Scientist: The target is a bacterial polyketide cyclase, with this sequence: MTSVRHIAAPTARVFSTVADITNFSKAVPHIVRVDFLSEQRVGVGTRFRETRLMNGREAATVLEVTEYIEGERIRLVSDSQGTVWDSVFTVVPREGGSELTLVMEARPHKLLAKLTTPLLKGFIAKALEKDMDAVKAWCEARHA

The starting minibinder is: SEEELQAEIRGLRNYIEYIAFQLEDIEEESAANPDDEGLEKDQARLAFMRKILAGLRAKLVELEAQ

This is the structural model for those sequences.
Amino acid sequence: MTSVRHIAAPTARVFSTVADITNFSKAVPHIVRVDFLSEQRVGVGTRFRETRLMNGREAATVLEVTEYIEGERIRLVSDSQGTVWDSVFTVVPREGGSELTLVMEARPHKLLAKLTTPLLKGFIAKALEKDMDAVKAWCEARHA
Amino acid sequence: SEEELQAEIRGLRNYIEYIAFQLEDIEEESAANPDDEGLEKDQARLAFMRKILAGLRAKLVELEAQ
Repeated sequence: MTSVRHIAAPTARVFSTVADITNFSKAVPHIVRVDFLSEQRVGVGTRFRETRLMNGREAATVLEVTEYIEGERIRLVSDSQGTVWDSVFTVVPREGGSELTLVMEARPHKLLAKLTTPLLKGFIAKALEKDMDAVKAWCEARHA
Repeated sequence: SEEELQAEIRGLRNYIEYIAFQLEDIEEESAANPDDEGLEKDQARLAFMRKILAGLRAKLVELEAQ
């Protein structure tokens, strides 16, 4: 899954929104809590528990930053119920602002996950498109 | 063994809960955003997921009866 937005904001602003875990939680309204599990809060090896409120219930996911290139690229990985969810944000300058690209891959490794992940991926991709819209709106509403 | 059976029951319960929660969220999002270009494909995916979930629940009942 690949999703692209043109954002009328400097690359530093866009990257800090998606790559700073606290900033991302502010831009995405359903995230209600972030608990860092590592001493570092930025860069490769950062681990955190992200809690979302869904249908009146809290759902927590543990994520790890596995790639980080300041101002350009961050990769986040989670293993949830037998599927590895792998997401990469990339930011490049473009005339009038920035281009934000999200690439998400889902790699099931347990039998039941192999049956359900292709179906879930389609719906998760739609939710991620909304996250991309929220990031765009957040960046364009604020000063760099 | 009984330990293996109970571990299988616990694992299946957890997966059923995970899938059921995902389906509830998807249904709520679909209702809130009905103007999705892929609505018919989404409904087919939902129907297939519900069928999988029903099969998993039937298996859980079978295991619990042992």

All structures are predictions, and computation alone decides whether a substitution strengthens binding, weakens it or leaves it alone.

What does Y to F at position 18, in the binder's first helix, do?

Colleague: It ranks lower than the start. Binder Y18 lies against target Q81 and L120, and with phenylalanine there is no reliable model of the complex. Only the hydroxyl is removed, so that polar tip may matter beside the glutamine.

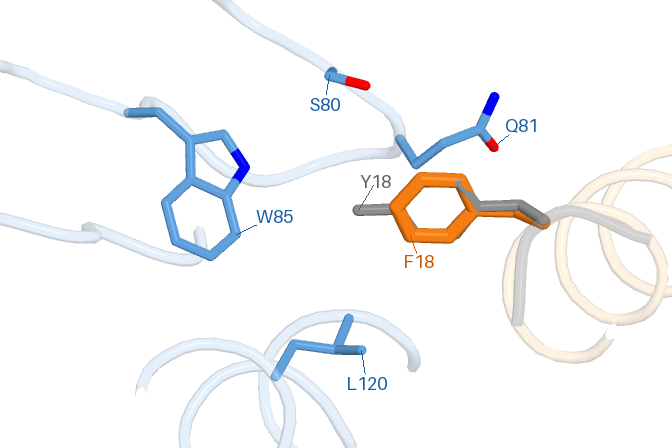
Y to F at position 18 near target Q81 and L120, with the old side chain gray, the new one orange and target residues blue. Here and below, any dashes link polar atoms that lie close in one sampled model; the description keeps to bonds found in a majority of the models.

Scientist: What about D to E at position 36, in the loop, with L to K at position 46, in the second helix?

Colleague: The pair is computed to be unfavorable. Binder D36 forms a salt bridge with target K126, and binder L46 touches target F123. The new contacts are uncertain. A charge beside that aromatic ring could be costly, but either substitution may be responsible.

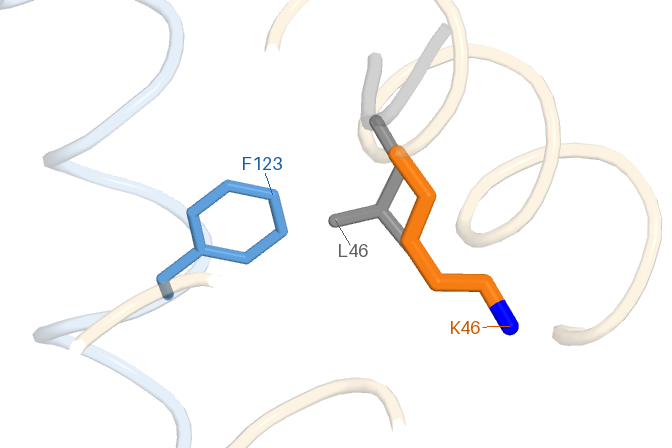
L to K at position 46, beside target F123.

Scientist: And F to D at position 21 with L to V at position 56, one in each helix?

Colleague: Predicted affinity is lower. Binder F21 rests on target M54, R57 and A59, whereas binder L56 only grazes target L112. Losing the broad ring is a plausible cause, though the substitutions come together and the variant cannot be placed with confidence.

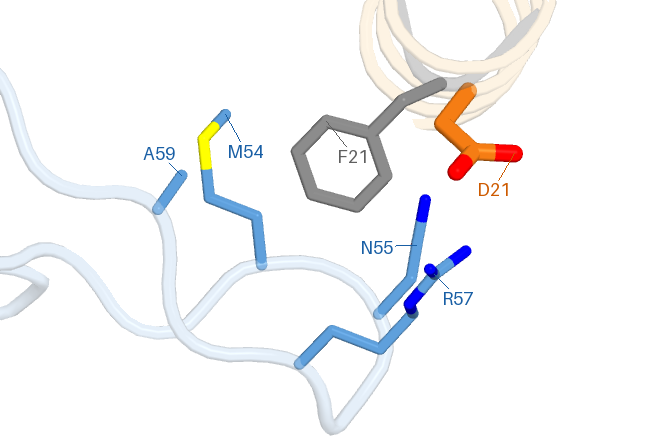
F to D at position 21, laid onto the earlier design's pose, with target M54, R57 and A59.

Scientist: Suppose Y to F at position 18 comes with I to M at position 52, in the second helix?

Colleague: That also ranks lower. Binder I52 lightly brushes target L115, T116 and L119. Where the flexible methionine would settle is unclear, and it does not make up for a substitution that is already unfavorable alone.

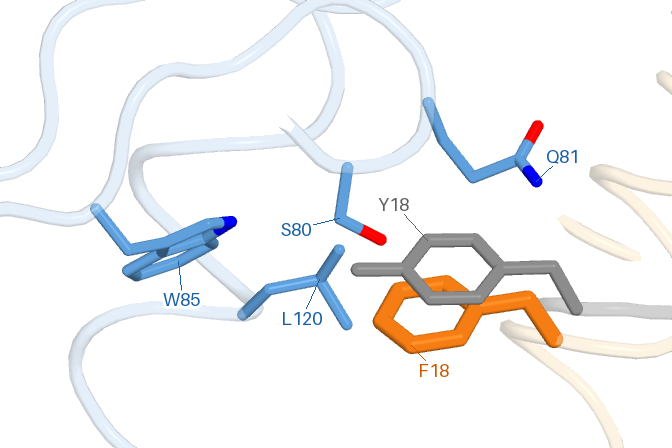
Y to F at position 18, among target S80, Q81, W85 and L120.

Scientist: How does Y to H at position 15, in the first helix, fare with R to K at position 45, in the second?

Colleague: It is computed to be unfavorable. Binder Y15 contacts target Q81, L112, A113 and T116, hydrogen bonding to T116 and the L112 backbone. Binder R45 leans on target F123, close to the like charge of target K126. No dependable arrangement emerges, but histidine has less reach, and lysine keeps the positive charge.

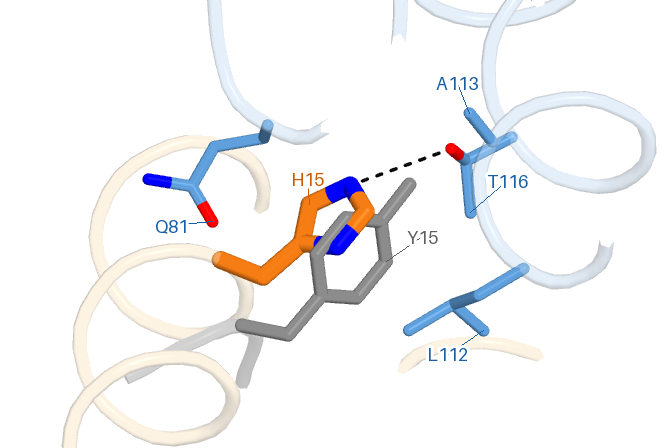
Y to H at position 15, with target Q81, L112, A113 and T116.

Scientist: What of E to D at position 17, in the first helix, with R to F at position 45?

Colleague: The variant ranks lower. Binder E17 has no lasting target contact, and phenylalanine at 45 removes a positive charge near target K126, which might seem helpful. Without a trustworthy model of this complex, the contacts leave the result unexplained.

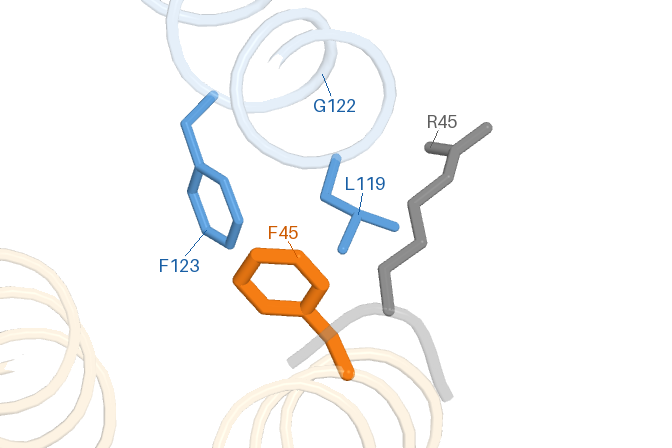
R to F at position 45, near target L119, G122 and F123.

Scientist: And Y to Q at position 15 alone?

Colleague: Predicted affinity falls. Glutamine can form hydrogen bonds, but it lacks the ring that lies against target L112 and T116. That loss probably matters, although the new contacts are unresolved.

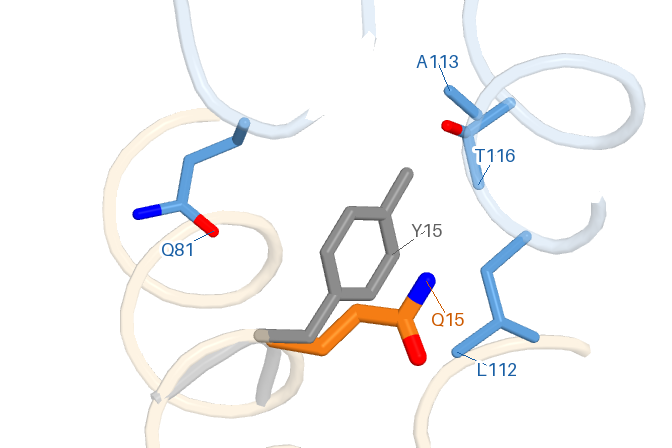
Y to Q at position 15, overlaid on the earlier design's pose, with target Q81, L112 and T116.

Scientist: What happens with I to Y at position 26, in the first helix?

Colleague: It ranks about level, so the start remains the running best. Tyrosine keeps the contact with target F123 and also reaches target K126. Elsewhere, gains and losses may cancel: for example, binder M49 gains contact with F123, while binder D42 and L46 lose it.

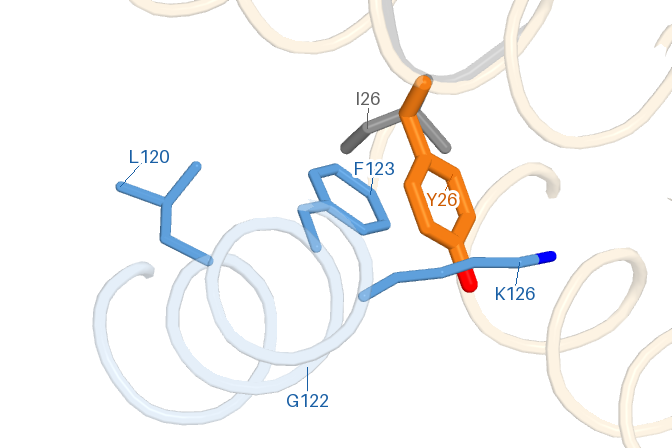
I to Y at position 26, beside target F123 and K126.

Scientist: How about D to Q at position 36 with D to E at position 42, in the second helix?

Colleague: Together they are computed to be unfavorable. Both binder aspartates pair with target K126, and D42 also touches target F123. Glutamine removes one charge and glutamate lengthens the other side chain, which could disturb the pairing, but the variant's geometry is uncertain.

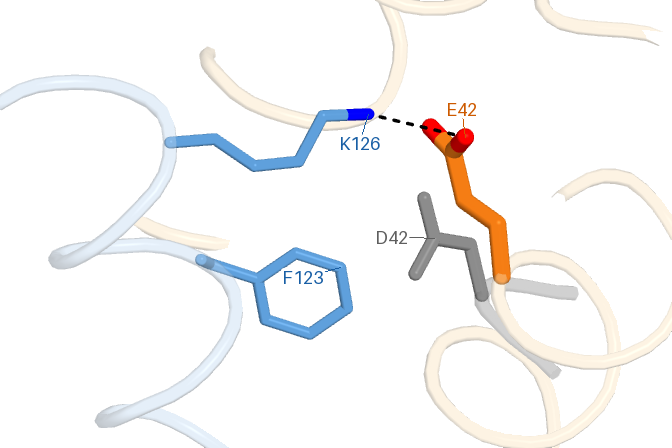
D to E at position 42, with target F123 and K126.

Scientist: And Y to W at position 15 with E to M at position 28, both in the first helix?

Colleague: Predicted affinity is lower. Tryptophan may be too bulky for the tyrosine's site, and methionine replaces a polar neighbor of target N55. The complex is too poorly defined to separate these possibilities.

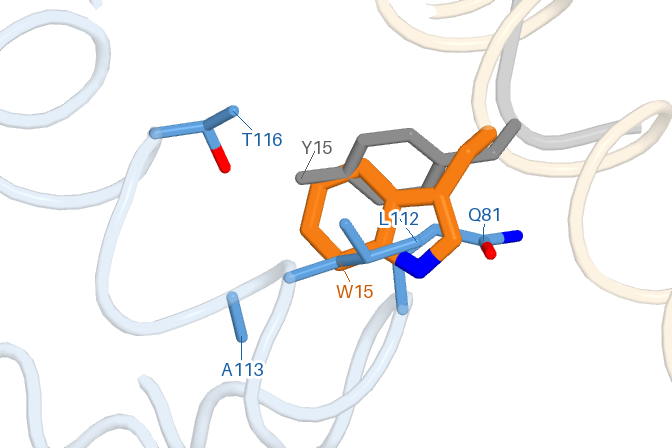
Y to W at position 15, among target Q81, L112, A113 and T116.

Scientist: What about Y to M at position 15 with I to W at position 26?

Colleague: This ranks lower. Methionine offers neither the ring nor the hydroxyl of binder Y15, while tryptophan adds bulk where binder I26 meets target F123. No clear binding arrangement is predicted, and either could contribute.

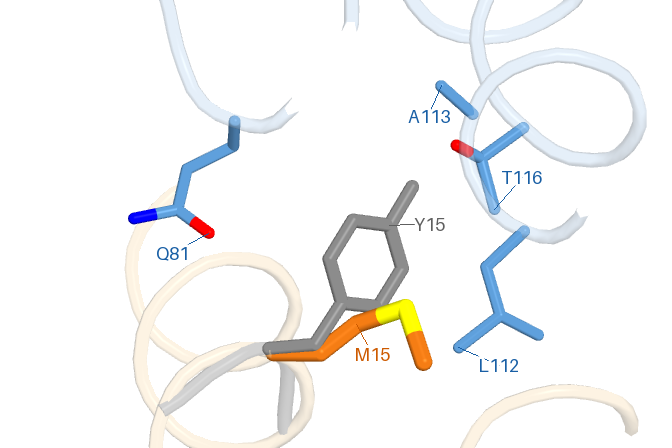
Y to M at position 15, placed on the earlier design's pose, near target Q81, L112 and T116.

Scientist: What does F to Y at position 48, in the second helix, do?

Colleague: Predicted affinity is essentially unchanged, and the substitution is not kept. Either ring sits against target L119, so the added hydroxyl appears to be tolerated without contributing much.

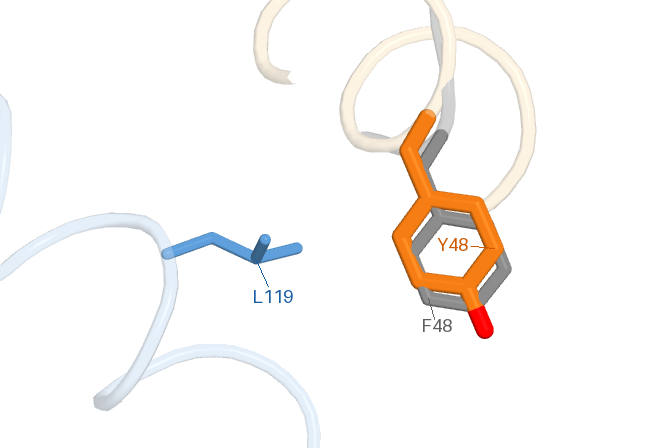
F to Y at position 48, beside target L119.

Scientist: And I to N at position 26?

Colleague: It ranks higher and becomes the running best. Asparagine still touches target F123. Binder I19, R45 and M49 gain contacts with target L120, L119 and F123, respectively, while binder Y15 loses its hydrogen bond to the target L112 backbone and binder D42 leaves F123. Perhaps the compact polar side chain lets its neighbors settle against this hydrophobic stretch.

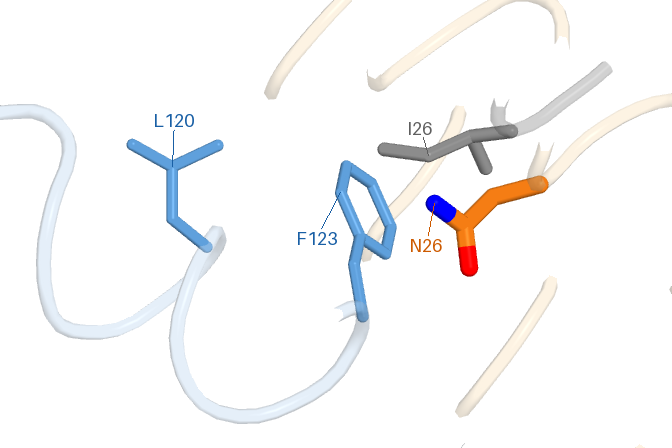
I to N at position 26, near target L120 and F123.

Scientist: On that background, how does F to E at position 48 fare?

Colleague: It is computed to be favorable and is carried forward. Glutamate maintains the contact with target L119, presumably through its methylene groups, so a ring seems unnecessary here. Binder D25 and E28 gain hydrogen bonds to target N55, and binder L56 loses contact with target L112. The benefit may thus come from a shift elsewhere in the interface.

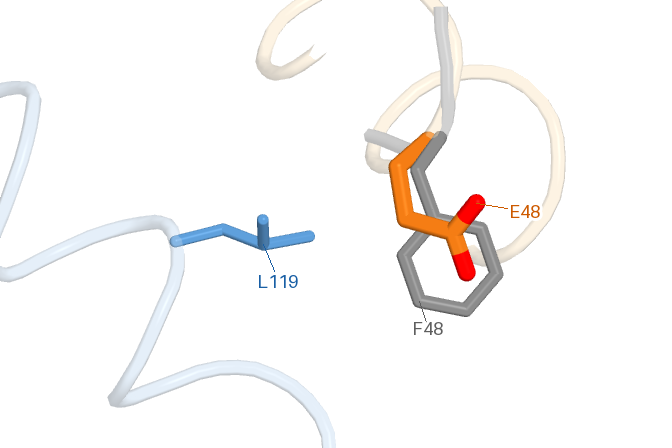
F to E at position 48, with target L119.

Scientist: What about I to Y at position 52?

Colleague: Predicted affinity is far lower. Tyrosine presses on target L115 and T116, which isoleucine only skims. However, binder M49 loses T116, and binder D25 and E28 each lose a hydrogen bond to target N55. The large ring may wedge the binder out of a better fit.

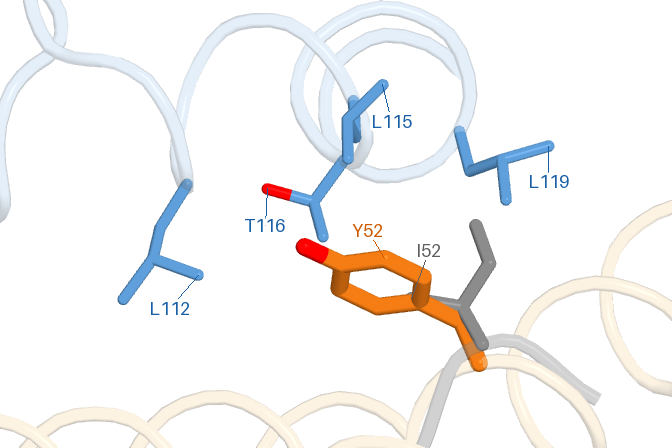
I to Y at position 52, among target L112, L115, T116 and L119.

Scientist: And G to D at position 38, in the loop?

Colleague: The ranking hardly moves, so glycine stays. It has no steady target contact, and aspartate only just reaches target K126, perhaps too loosely for the opposite charges to help. Binder M49 also loses contact with target F123.

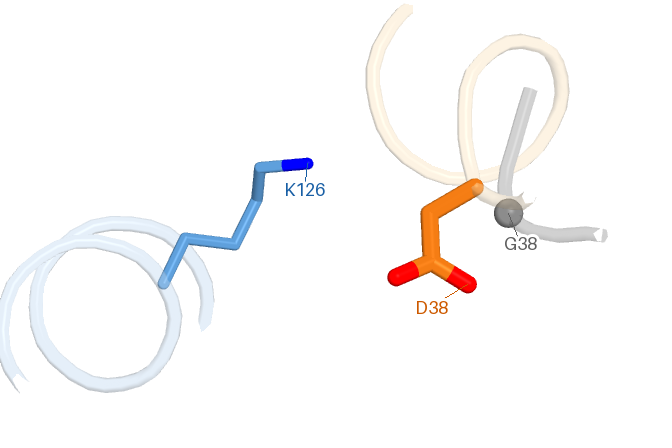
G to D at position 38, near target K126.

Scientist: What of D to Y at position 25 with E to H at position 28, both in the first helix?

Colleague: Predicted affinity is higher, making this the running best. Binder Y25 gives up the aspartate's hydrogen bonds to target N55 but lies against both M54 and N55. Binder H28 retains the glutamate's contact and hydrogen bond with N55, while binder M49 loses target F123. Broader coverage of this target patch may help, though neither substitution can be credited alone.

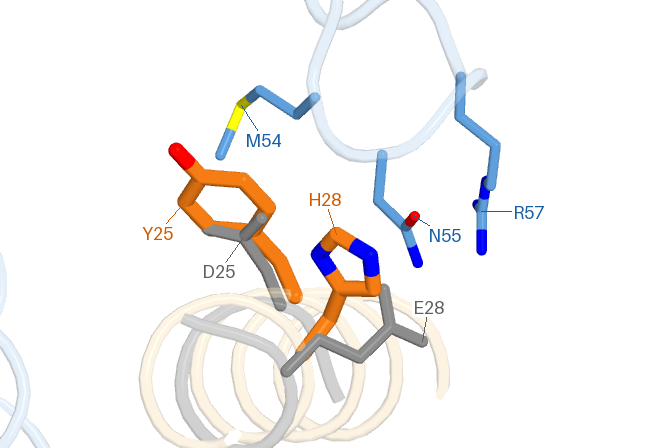
D to Y at position 25 and E to H at position 28, with target M54, N55 and R57.

Scientist: How does G to D at position 38 fare on this running best?

Colleague: It ranks about the same and is not kept. Aspartate now forms a salt bridge with target K126, which glycine cannot. Binder D36 and D42 already pair with that lysine, so another acid may add little.

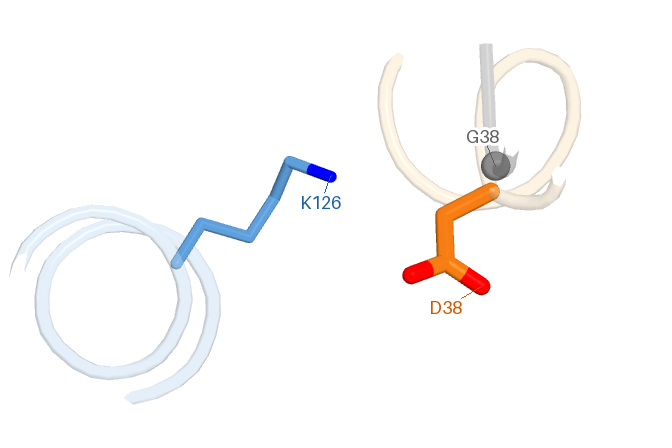
G to D at position 38, beside target K126.

Scientist: And Y to H at position 15 by itself?

Colleague: It is computed to be unfavorable. Histidine keeps the hydrogen bond to target T116, adds one to the target L112 backbone and touches target A113. Binder L12, I19 and I52 also gain contacts. Yet the tyrosine's packing against target Q81 and T116 is gone, which suggests that its reach outweighs those additions.

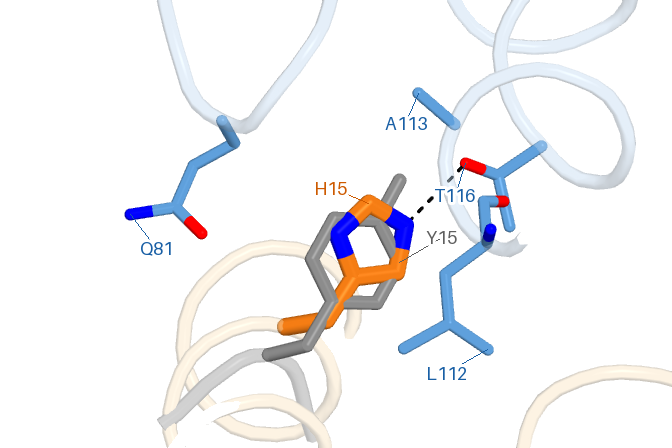
Y to H at position 15, near target Q81, L112, A113 and T116.

Scientist: Which design ranks highest overall?

Colleague: The one carrying binder N26, E48, Y25 and H28, whose predicted affinity is far higher than the start's. Its sequence is: SEEELQAEIRGLRNYIEYIAFQLEYNEHESAANPDDEGLEKDQARLAEMRKILAGLRAKLVELEAQ

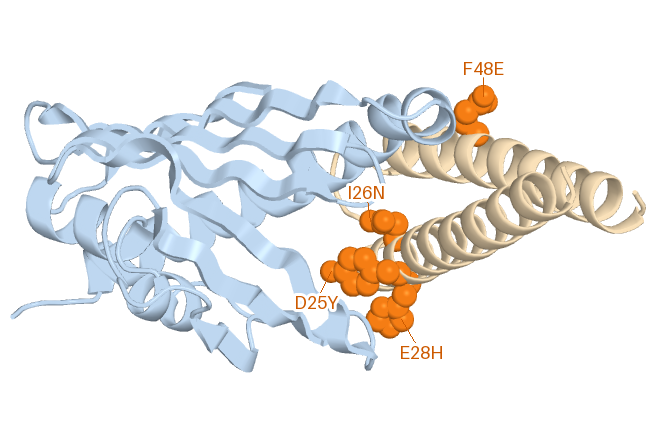
The whole final complex, with the target pale blue, the binder pale orange and side chains that differ from the start as orange spheres.

Scientist: So what does this target want from a binder?

Colleague: The predictions favor covering its largely hydrophobic helical surface of L112, T116, L119, L120 and F123. In the confidently modelled final complex, binder Y15, Y18, I19, L46 and M49 supply aromatic and nonpolar side chains there, helped by Q22 and R45. Tyrosine is preferred at 15 and 18 over the alternatives tried. Asparagine is favored at 26 and glutamate at 48, even though both touch hydrophobic residues.

At the target patch of M54, N55, R57 and A59, the predictions favor keeping binder F21 and combining Y25 with the hydrogen-bonding H28. Acids complete the interface: binder E24 pairs with target R57, and binder D36 and D42 with target K126, where an extra acid brings no clear gain. The changes to avoid, by these predictions, are replacing binder Y15, removing the hydroxyl of binder Y18 and, above all, putting a bulky tyrosine at position 52.